# Tuning a minibinder against a SnoaL-like protein

The target is a SnoaL-like domain-containing protein from Cytophagales.

Target sequence: MTTFLTGCTFVVLNPIKKFKSTKTMKTAKEIVMNYMQEVWVNRRVDAIDRYISPQTFIQHNPNLDNGREALKQFLPYLFGTIMPQGSWEVKRVIAENDLVVVHSLAVAASGHRGTAVVDIFRVDDNQIVEHWDLSHEVPDTTRSGNPIV

Starting binder: MRRETKAERSLRRVIEEARRRGLGEEVEAILRARRGSSPEEVLDALREEMVERNHASILINAWPPPD

Predicted complex (target, then binder):
């Protein structure tokens, strides 16, 4: 176990240690990955306030208004009514500069095929400020036999 | 003239979206089975059916925005 004692962010691993690290700015990818984990995977809707800008959240999903408050109204419906026993699994994350693409499988109930979701986020000043998405229900079969997720 | 309740608006939107997706017969079967039920009861039945058919996206797309 090694513990690092500096003004830097630490990662502490099994019964061990601090190591020296330099404080680093978070990348857009890190911000979006942490957002997806806390809010979508772990269903912590209140965590939206840590990741999405209170001033700017430009929404391109046709069913949602701009602003993080609209998302905060929608997620209890999604998690509580549509998929109370479901799950959200991140499959792939790709980032370039301030844009992050997240490929996920959302399953409404155990044993169901689910829906493939692609989300695109723009990050500005360490906050999520813009969102697009597309989705496709997972079919029984594909021509190639390869899954869409 | 009466303003729709939240449940009535949600139900209308789910019915519309399910029909658009080609599930009109399934919707009609549920409506027939639930004739006389409250909008809330019919909505619950439709939601359960859409999830069971792997059409949760219908419920997402039919989410009514706040008034």
């Amino acid at each position: 176990m090694t513990t690092f004692l500096t003004g830097c962010t630490f990662v502490v691993l099994n019964p061990i240690k601090k190591f020296k690290s330099t404080k680093t700015m978070k990348t857009a990818k890190e911000i979006v990955m942490n957002y997806m984990q806390e809010v979508w995977v772990n269903r912590r809707v209140d965590a939206i306030d840590r990741y999405i800008s209170p001033q700017t959240f430009i929404q391109h999903n046709p069913n949602l208004d701009n602003g993080r408050e609209a998302l905060k109204q929608f997620l209890p419906y999604l998690f509580g009514t549509i998929m109370p026993q479901g799950s959200w699994e991140v499959k792939r994350v790709i980032a370039e500069n301030d844009l992050v693409v997240v490929h996920s499988l959302a399953v409404a109930a155990s044993g169901h095929r689910g829906t493939a979701v692609v989300d695109i986020f723009r990050v500005d000043d360490n906050q999520i400020v813009e969102h697009w998405d597309l989705s496709h229900e997972v079919p029984d079969t594909t021509r190639s036999g390869n899954p869409i997720v | 003239m009466r303003r729709e309740t939240k449940a009535e608006r949600s139900l209308r939107r789910v019915i519309e979206e399910a029909r658009r997706r080609g599930l009109g017969e399934e919707v009609e079967a549920i409506l027939r089975a639930r004739r006389g039920s409250s909008p809330e009861e019919v909505l619950d039945a439709l939601r359960e059916e859409m999830v069971e058919r792997n059409h949760a996206s219908i419920l997402i797309n039919a989410w009514p925005p706040p008034d």

All structures and outcomes here come from a structural model, so they are plausible predictions that no experiment has checked.

## Round 1: Asn54→Ser

The binder's Asn54 sits in a loop, resting against the target's Arg113 and Gly114 and hydrogen bonding to the Gly114 backbone. What happens with a shorter polar side chain?

Prediction: The swap is expected to reduce affinity sharply, and the starting design stays. The model can no longer place the binder reliably. Serine may be too short to reach the target backbone.

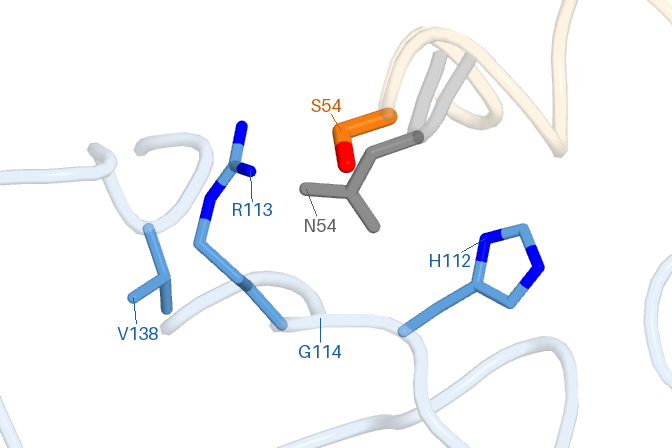
Asn54→Ser near the target's Arg113 and Gly114, with the old side chain in gray, the new one in orange and target residues in blue. Here and below, any dashes link polar atoms that lie close in one sampled model; the text follows the consensus of the predictions, so the two can differ.

## Round 2: Arg21→Asn + Pro66→Val

Arg21, in the binder's first helix, forms a salt bridge with the target's Glu137, while Pro66, in its tail, leans on the target's Gln73. How does replacing both play out?

Prediction: Binding is predicted to stay about the same, so neither swap is kept. Both new residues lack a lasting target contact, and the binder's Trp63 loses touch with the target's Leu64. The salt bridge seems dispensable, perhaps because Glu137 also has the binder's His55 and Ser57 as partners.

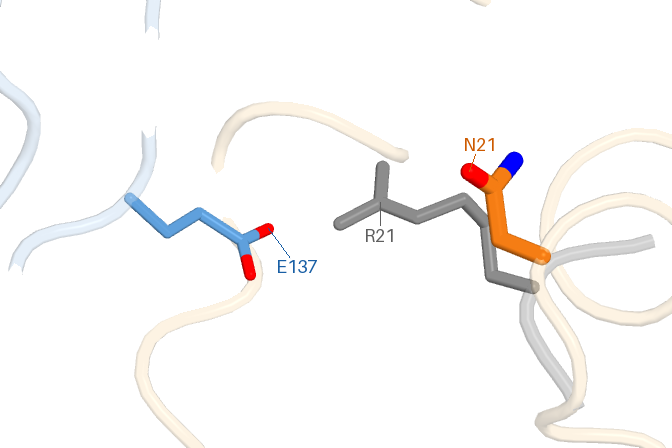
Arg21→Asn and the target's Glu137.

## Round 3: Asn54→Trp

What if the binder's Asn54, with its hydrogen bond to the target's Gly114 backbone, becomes a large aromatic residue?

Prediction: Tryptophan is predicted to impair binding severely and is dropped. No dependable bound structure emerges. With both a smaller and a larger residue faring badly, the size and hydrogen-bonding geometry of asparagine probably matter.

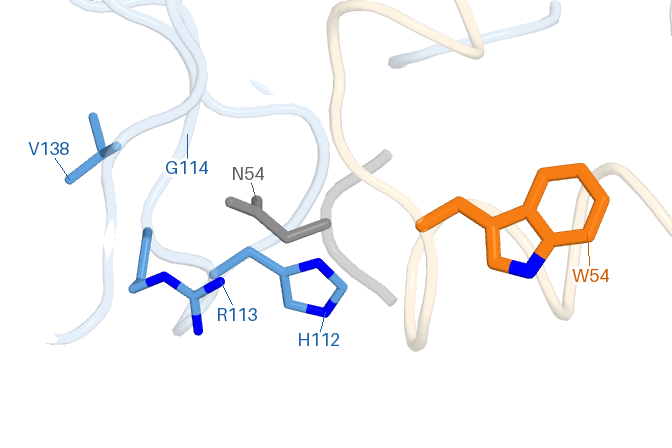
Asn54→Trp laid onto the earlier design's pose, beside the target's His112, Arg113, Gly114 and Val138.

## Round 4: Glu52→Met + Trp63→Phe

Glu52, in the binder's third helix, only grazes the target's His112. Its Trp63, in the tail, lies against the target's Leu64, Gln73, Phe74 and Tyr77. What do two nonpolar replacements do?

Prediction: Together they are expected to reduce affinity, and both are discarded. The binder's placement becomes uncertain. Phenylalanine offers less surface than tryptophan and no polar group, but methionine could equally be responsible.

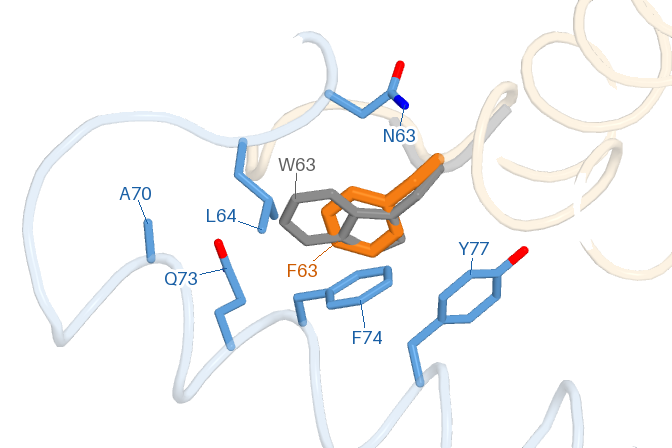
Trp63→Phe among the target's Leu64, Gln73, Phe74 and Tyr77.

## Round 5: Asn54→Glu + Trp63→Arg

The binder's Asn54 meets the target's Arg113 and Gly114, and its Trp63 covers a patch around the target's Phe74 and Tyr77. How do charges fare at these sites?

Prediction: This pair is predicted to impair binding, leaving the starting design ahead. The model settles on no clear arrangement. Glutamate's side chain cannot donate a hydrogen bond as asparagine's can, and arginine may suit the largely hydrophobic patch poorly. Either could contribute.

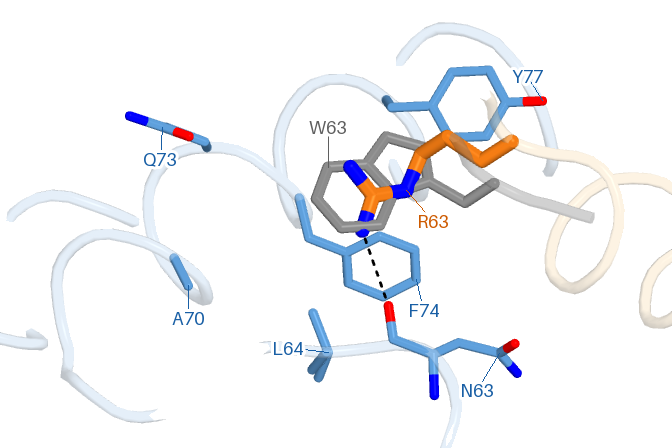
Trp63→Arg beside the target's Leu64, Gln73, Phe74 and Tyr77.

## Round 6: Arg47→Leu + Val51→Pro

In the binder's third helix, Arg47 rests on the target's Thr81 and Val51 makes a backbone hydrogen bond with the target's His112. What follows from changing both?

Prediction: The swaps are expected to reduce affinity greatly and are set aside. The modelled complex is unreliable. Proline is the likelier cause, since it lacks a backbone NH and tends to disrupt helices, though it is not tested alone.

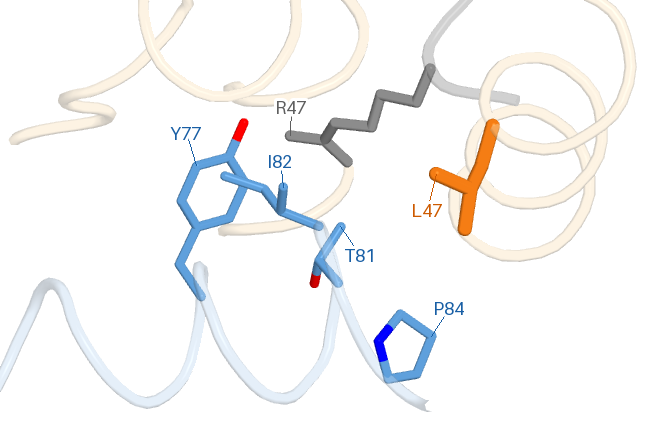
Arg47→Leu near the target's Tyr77, Thr81, Ile82 and Pro84.

## Round 7: Arg21→Val + Asn61→Gly

The binder's Arg21 pairs with the target's Glu137, and its Asn61, in the fourth helix, hydrogen bonds to the target's Asn63. How much do these polar links matter?

Prediction: Affinity is expected to change little, and the starting design is retained. Val21 makes no persistent contact, and Gly61 only brushes Asn63. Neither side-chain link appears essential.

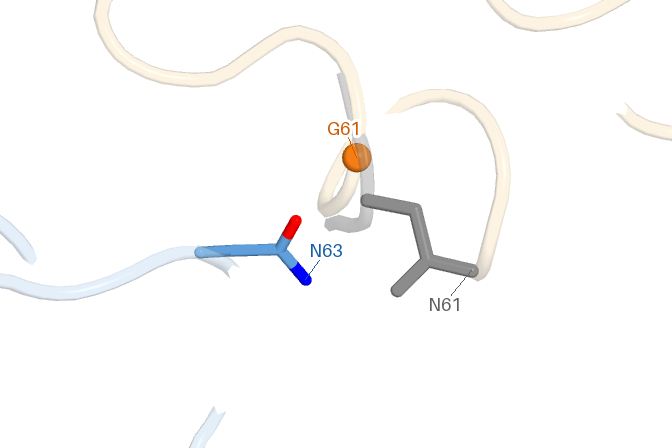
Asn61→Gly and the target's Asn63.

## Round 8: Asn54→Tyr + Pro66→His

What about rings with polar groups in place of the binder's Asn54, on the target's Arg113 and Gly114, and its Pro66, on the target's Gln73?

Prediction: The combination is predicted to impair binding heavily and is not kept. The binder finds no convincing position. Suspicion falls on Tyr54, because every variant lacking Asn54 has done poorly, whereas Pro66 was replaced in round 2 with little overall effect.

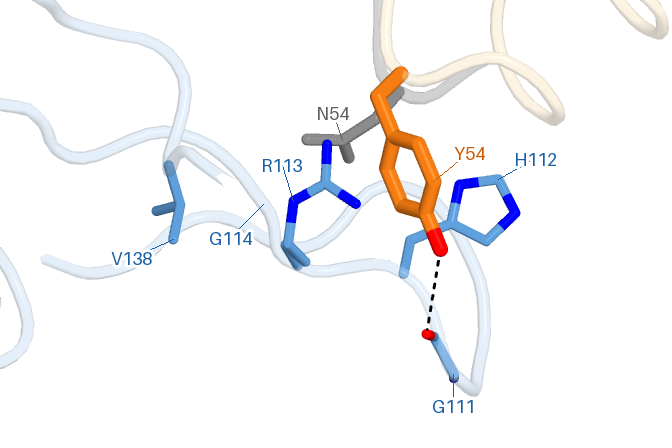
Asn54→Tyr beside the target's His112, Arg113, Gly114 and Val138.

## Round 9: Trp63→Tyr

The binder's Trp63 spans the target's Leu64, Gln73, Phe74 and Tyr77. What does tyrosine do there?

Prediction: Tyrosine is expected to enhance affinity, making this the best design so far. It keeps the packing with Phe74 and Tyr77 but lets go of Leu64 and Gln73, so the contacts alone don't explain the gain. A smaller ring that retains a polar group may fit this spot more comfortably.

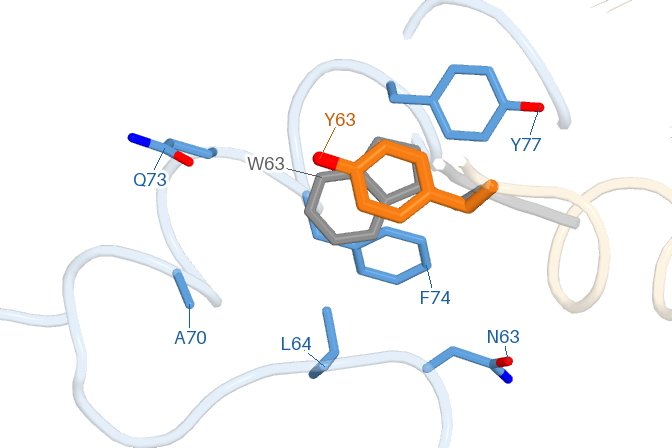
Trp63→Tyr among the target's Leu64, Gln73, Phe74 and Tyr77.

## Round 10: Arg47→Glu + Glu52→Lys

In the Tyr63 design, the binder's Arg47 lies on the target's Thr81, and its Glu52 hydrogen bonds to the target's His112. What if both charges are reversed?

Prediction: The reversal is predicted to impair binding and is rejected. Glu47 keeps Thr81 and adds packing and a hydrogen bond with the target's Tyr77, while Lys52 has a backbone hydrogen bond with His112. Nearby, the binder's Val51 shifts from the target's Ala108 to Ile82, and its Asn54 leaves Gly114 for His112. Losing the Gly114 hydrogen bond may outweigh the additions.

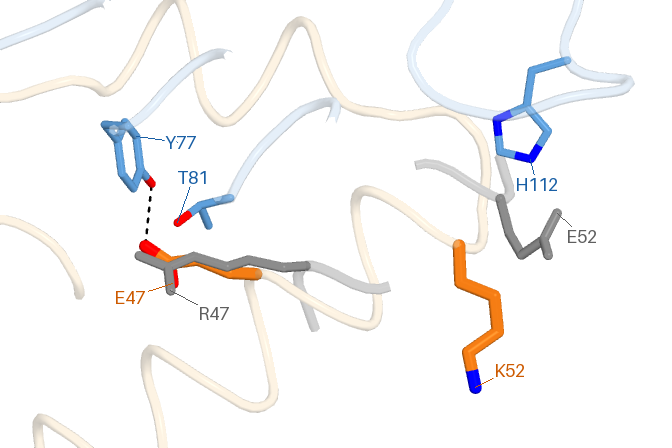
Arg47→Glu + Glu52→Lys with the target's Tyr77, Thr81 and His112.

## Round 11: Glu52→Asp + Ile60→Leu

The binder's Glu52 bonds to the target's His112, and Ile60, in its fourth helix, nestles against the target's Phe74 and Leu78. How do two conservative swaps fare?

Prediction: They are expected to reduce affinity, so the Tyr63 design stands. Asp52 hardly reaches His112, and Leu60 keeps Phe74 but trades Leu78 for Ile82. The binder's Asn54 gains a hydrogen bond to the target's Arg113 backbone, and its Pro65 meets Tyr77. However, its His55 and Asn61 lose their hydrogen bonds to the target's Glu137 and Asn63, and its Val51 leaves Ala108. Leucine's different branching may reseat the helix.

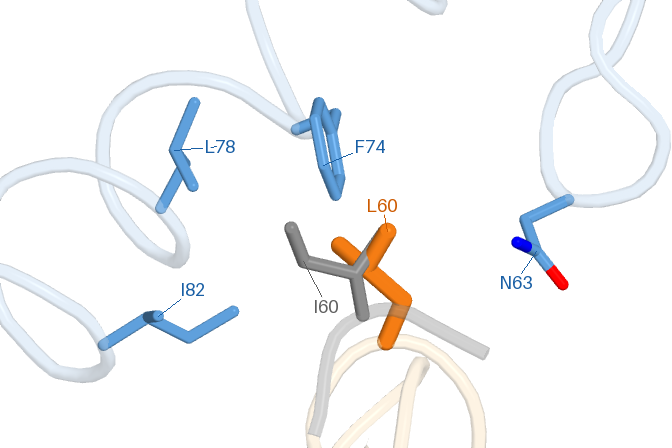
Ile60→Leu among the target's Asn63, Phe74, Leu78 and Ile82.

## Round 12: Ile60→Arg

What happens when a long, charged side chain takes over from the binder's Ile60 against the target's Phe74 and Leu78?

Prediction: Arginine is predicted to impair binding drastically and is dropped. It makes only glancing contacts, including with the target's Phe74, Ile82, Trp88 and Asp133. The surrounding contacts shift as in round 11, implicating position 60 in both cases. A charge is probably costly in this mostly hydrophobic pocket.

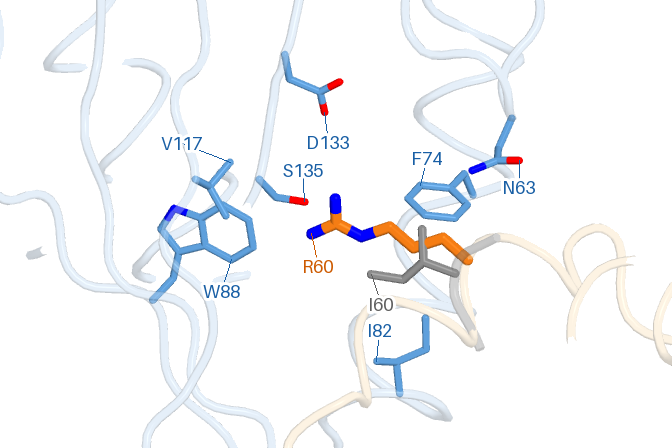
Ile60→Arg with the target's Phe74, Ile82, Trp88 and Asp133.

## Round 13: Leu59→Phe + Asn61→Asp

In the binder's fourth helix, Leu59 touches the target's Ile82 and makes a backbone hydrogen bond with its Tyr77. The binder's Asn61 bonds to the target's Asn63. What do a ring and an acid bring?

Prediction: The pair is predicted to improve binding, and both swaps join Tyr63 in the best design so far. Phe59 stays on Ile82 without the Tyr77 bond, Asp61 only skims Asn63, and the binder's Arg47 now reaches Ile82 too. Fuller packing around Ile82 could explain the gain, but neither swap can be credited alone.

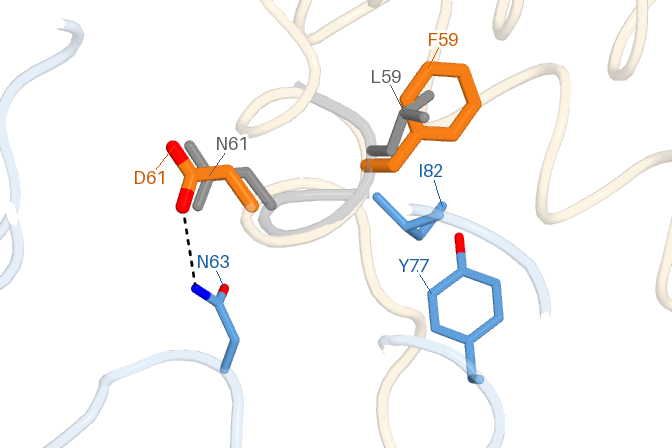
Leu59→Phe + Asn61→Asp with the target's Asn63, Tyr77 and Ile82.

## Round 14: Glu52→Asp + Pro66→Phe

The binder's Glu52 hydrogen bonds to the target's His112, while its Pro66 now just brushes the target's Asp65. What comes of shortening one and enlarging the other?

Prediction: Binding is predicted to be essentially unchanged, and the round 13 design stays. Asp52 only grazes His112, Phe66 finds no stable partner, and the binder's Pro65 settles on the target's Tyr77. Asp52 seems tolerable here, which again points toward Leu60 in round 11.

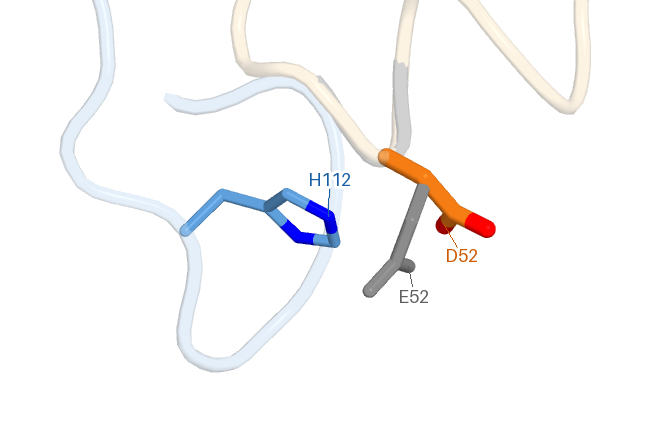
Glu52→Asp and the target's His112.

## Round 15: Ile30→Val

Ile30, in the binder's second helix, has no lasting contact with the target. What does trimming it by one carbon do?

Prediction: The swap is expected to reduce affinity, so Ile30 remains. Valine also stays clear of the target, yet the binder's His55 loses its packing and hydrogen bond with the target's Glu137. Ile30 may support the fold that positions His55.

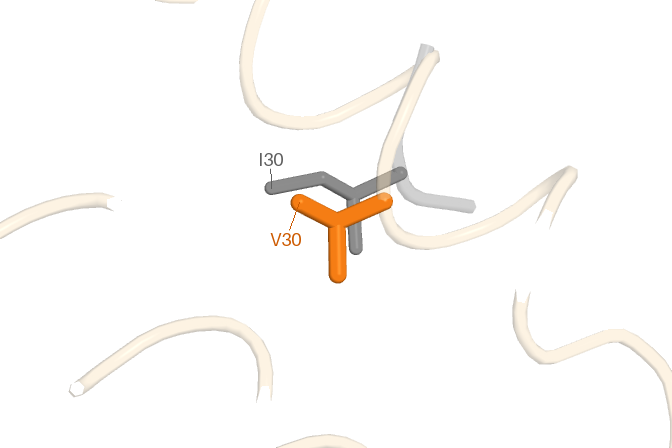
Ile30→Val, with no target residue close enough to be drawn.

## Round 16: Ile60→Phe

The binder's Ile60 now sits against the target's Phe74, Leu78 and Ile82. How does a larger hydrophobic residue fare?

Prediction: Phenylalanine is predicted to impair binding severely and is discarded. It still meets Phe74 and Leu78 but loses Ile82, a modest change for so large an effect. Given the leucine and arginine results, the pocket probably selects for isoleucine's shape as well as its hydrophobicity.

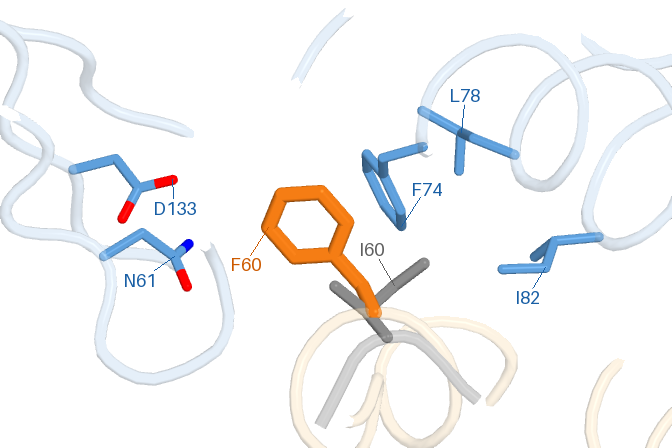
Ile60→Phe among the target's Phe74, Leu78 and Ile82.

## Round 17: Arg53→Lys + Pro64→Thr

Arg53, in the binder's third helix, makes only faint contact with the target's Arg113, and Pro64, in its tail, has no regular target partner. What do these peripheral swaps do?

Prediction: Together they are expected to enhance affinity, and both are kept. Lys53 still just brushes Arg113, and Thr64 makes no lasting contact, so their contacts don't explain the improvement.

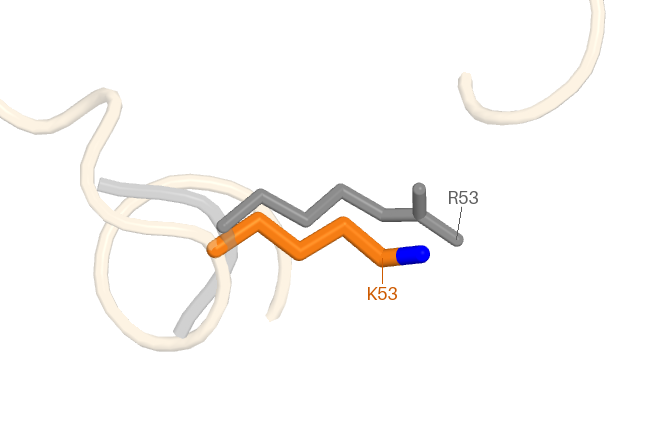
Arg53→Lys, with no target residue close enough to be drawn.

## What this target wants

The best design overall comes from round 17 and carries Arg53→Lys + Leu59→Phe + Asn61→Asp + Trp63→Tyr + Pro64→Thr. It is predicted to bind far better than the starting design, and its interface is modelled with confidence.

Final binder: MRRETKAERSLRRVIEEARRRGLGEEVEAILRARRGSSPEEVLDALREEMVEKNHASIFIDAYTPPD

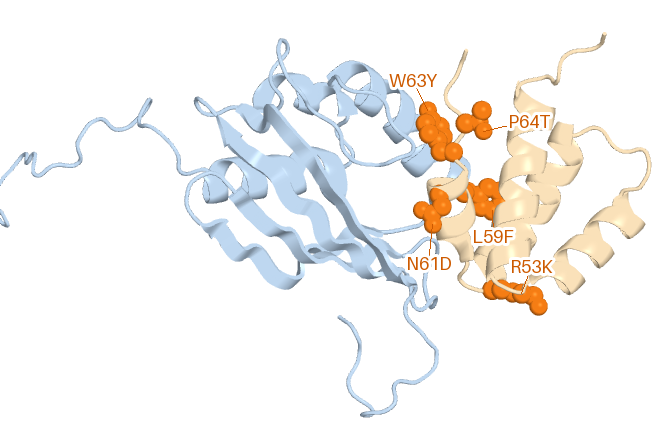
The final complex, with the target in pale blue, the binder in pale orange and side chains that differ from the start as orange spheres.

The predictions favor a closely fitted hydrophobic group on the target's helical surface. The binder's Ile60 sits on Phe74 and Leu78, its Phe59 on Ile82, and its Tyr63 on Leu64, Phe74 and Tyr77, with its Arg47 covering Thr81 and Ile82. Position 60 prefers isoleucine over every alternative tried, and position 63 prefers tyrosine to tryptophan.

They also favor precise polar contacts, above all the binder's Asn54, whose compact amide suits the backbone of the target's Arg113 and Gly114. The binder's Val51 makes a backbone hydrogen bond with His112, and its His55 and Ser57 bond to Glu137. Its Arg13 and Asp61 bond to the target's Asn63, the latter through a backbone hydrogen bond. The binder's Arg21 salt bridge and Pro66 appear more negotiable.

The predictions argue against replacing the binder's Asn54, putting charge or an aromatic ring at position 60, or trimming Ile30, even though it lies away from the interface. Proline at position 51 and reversed charges at 47 and 52 also look risky, though these were tried only in pairs.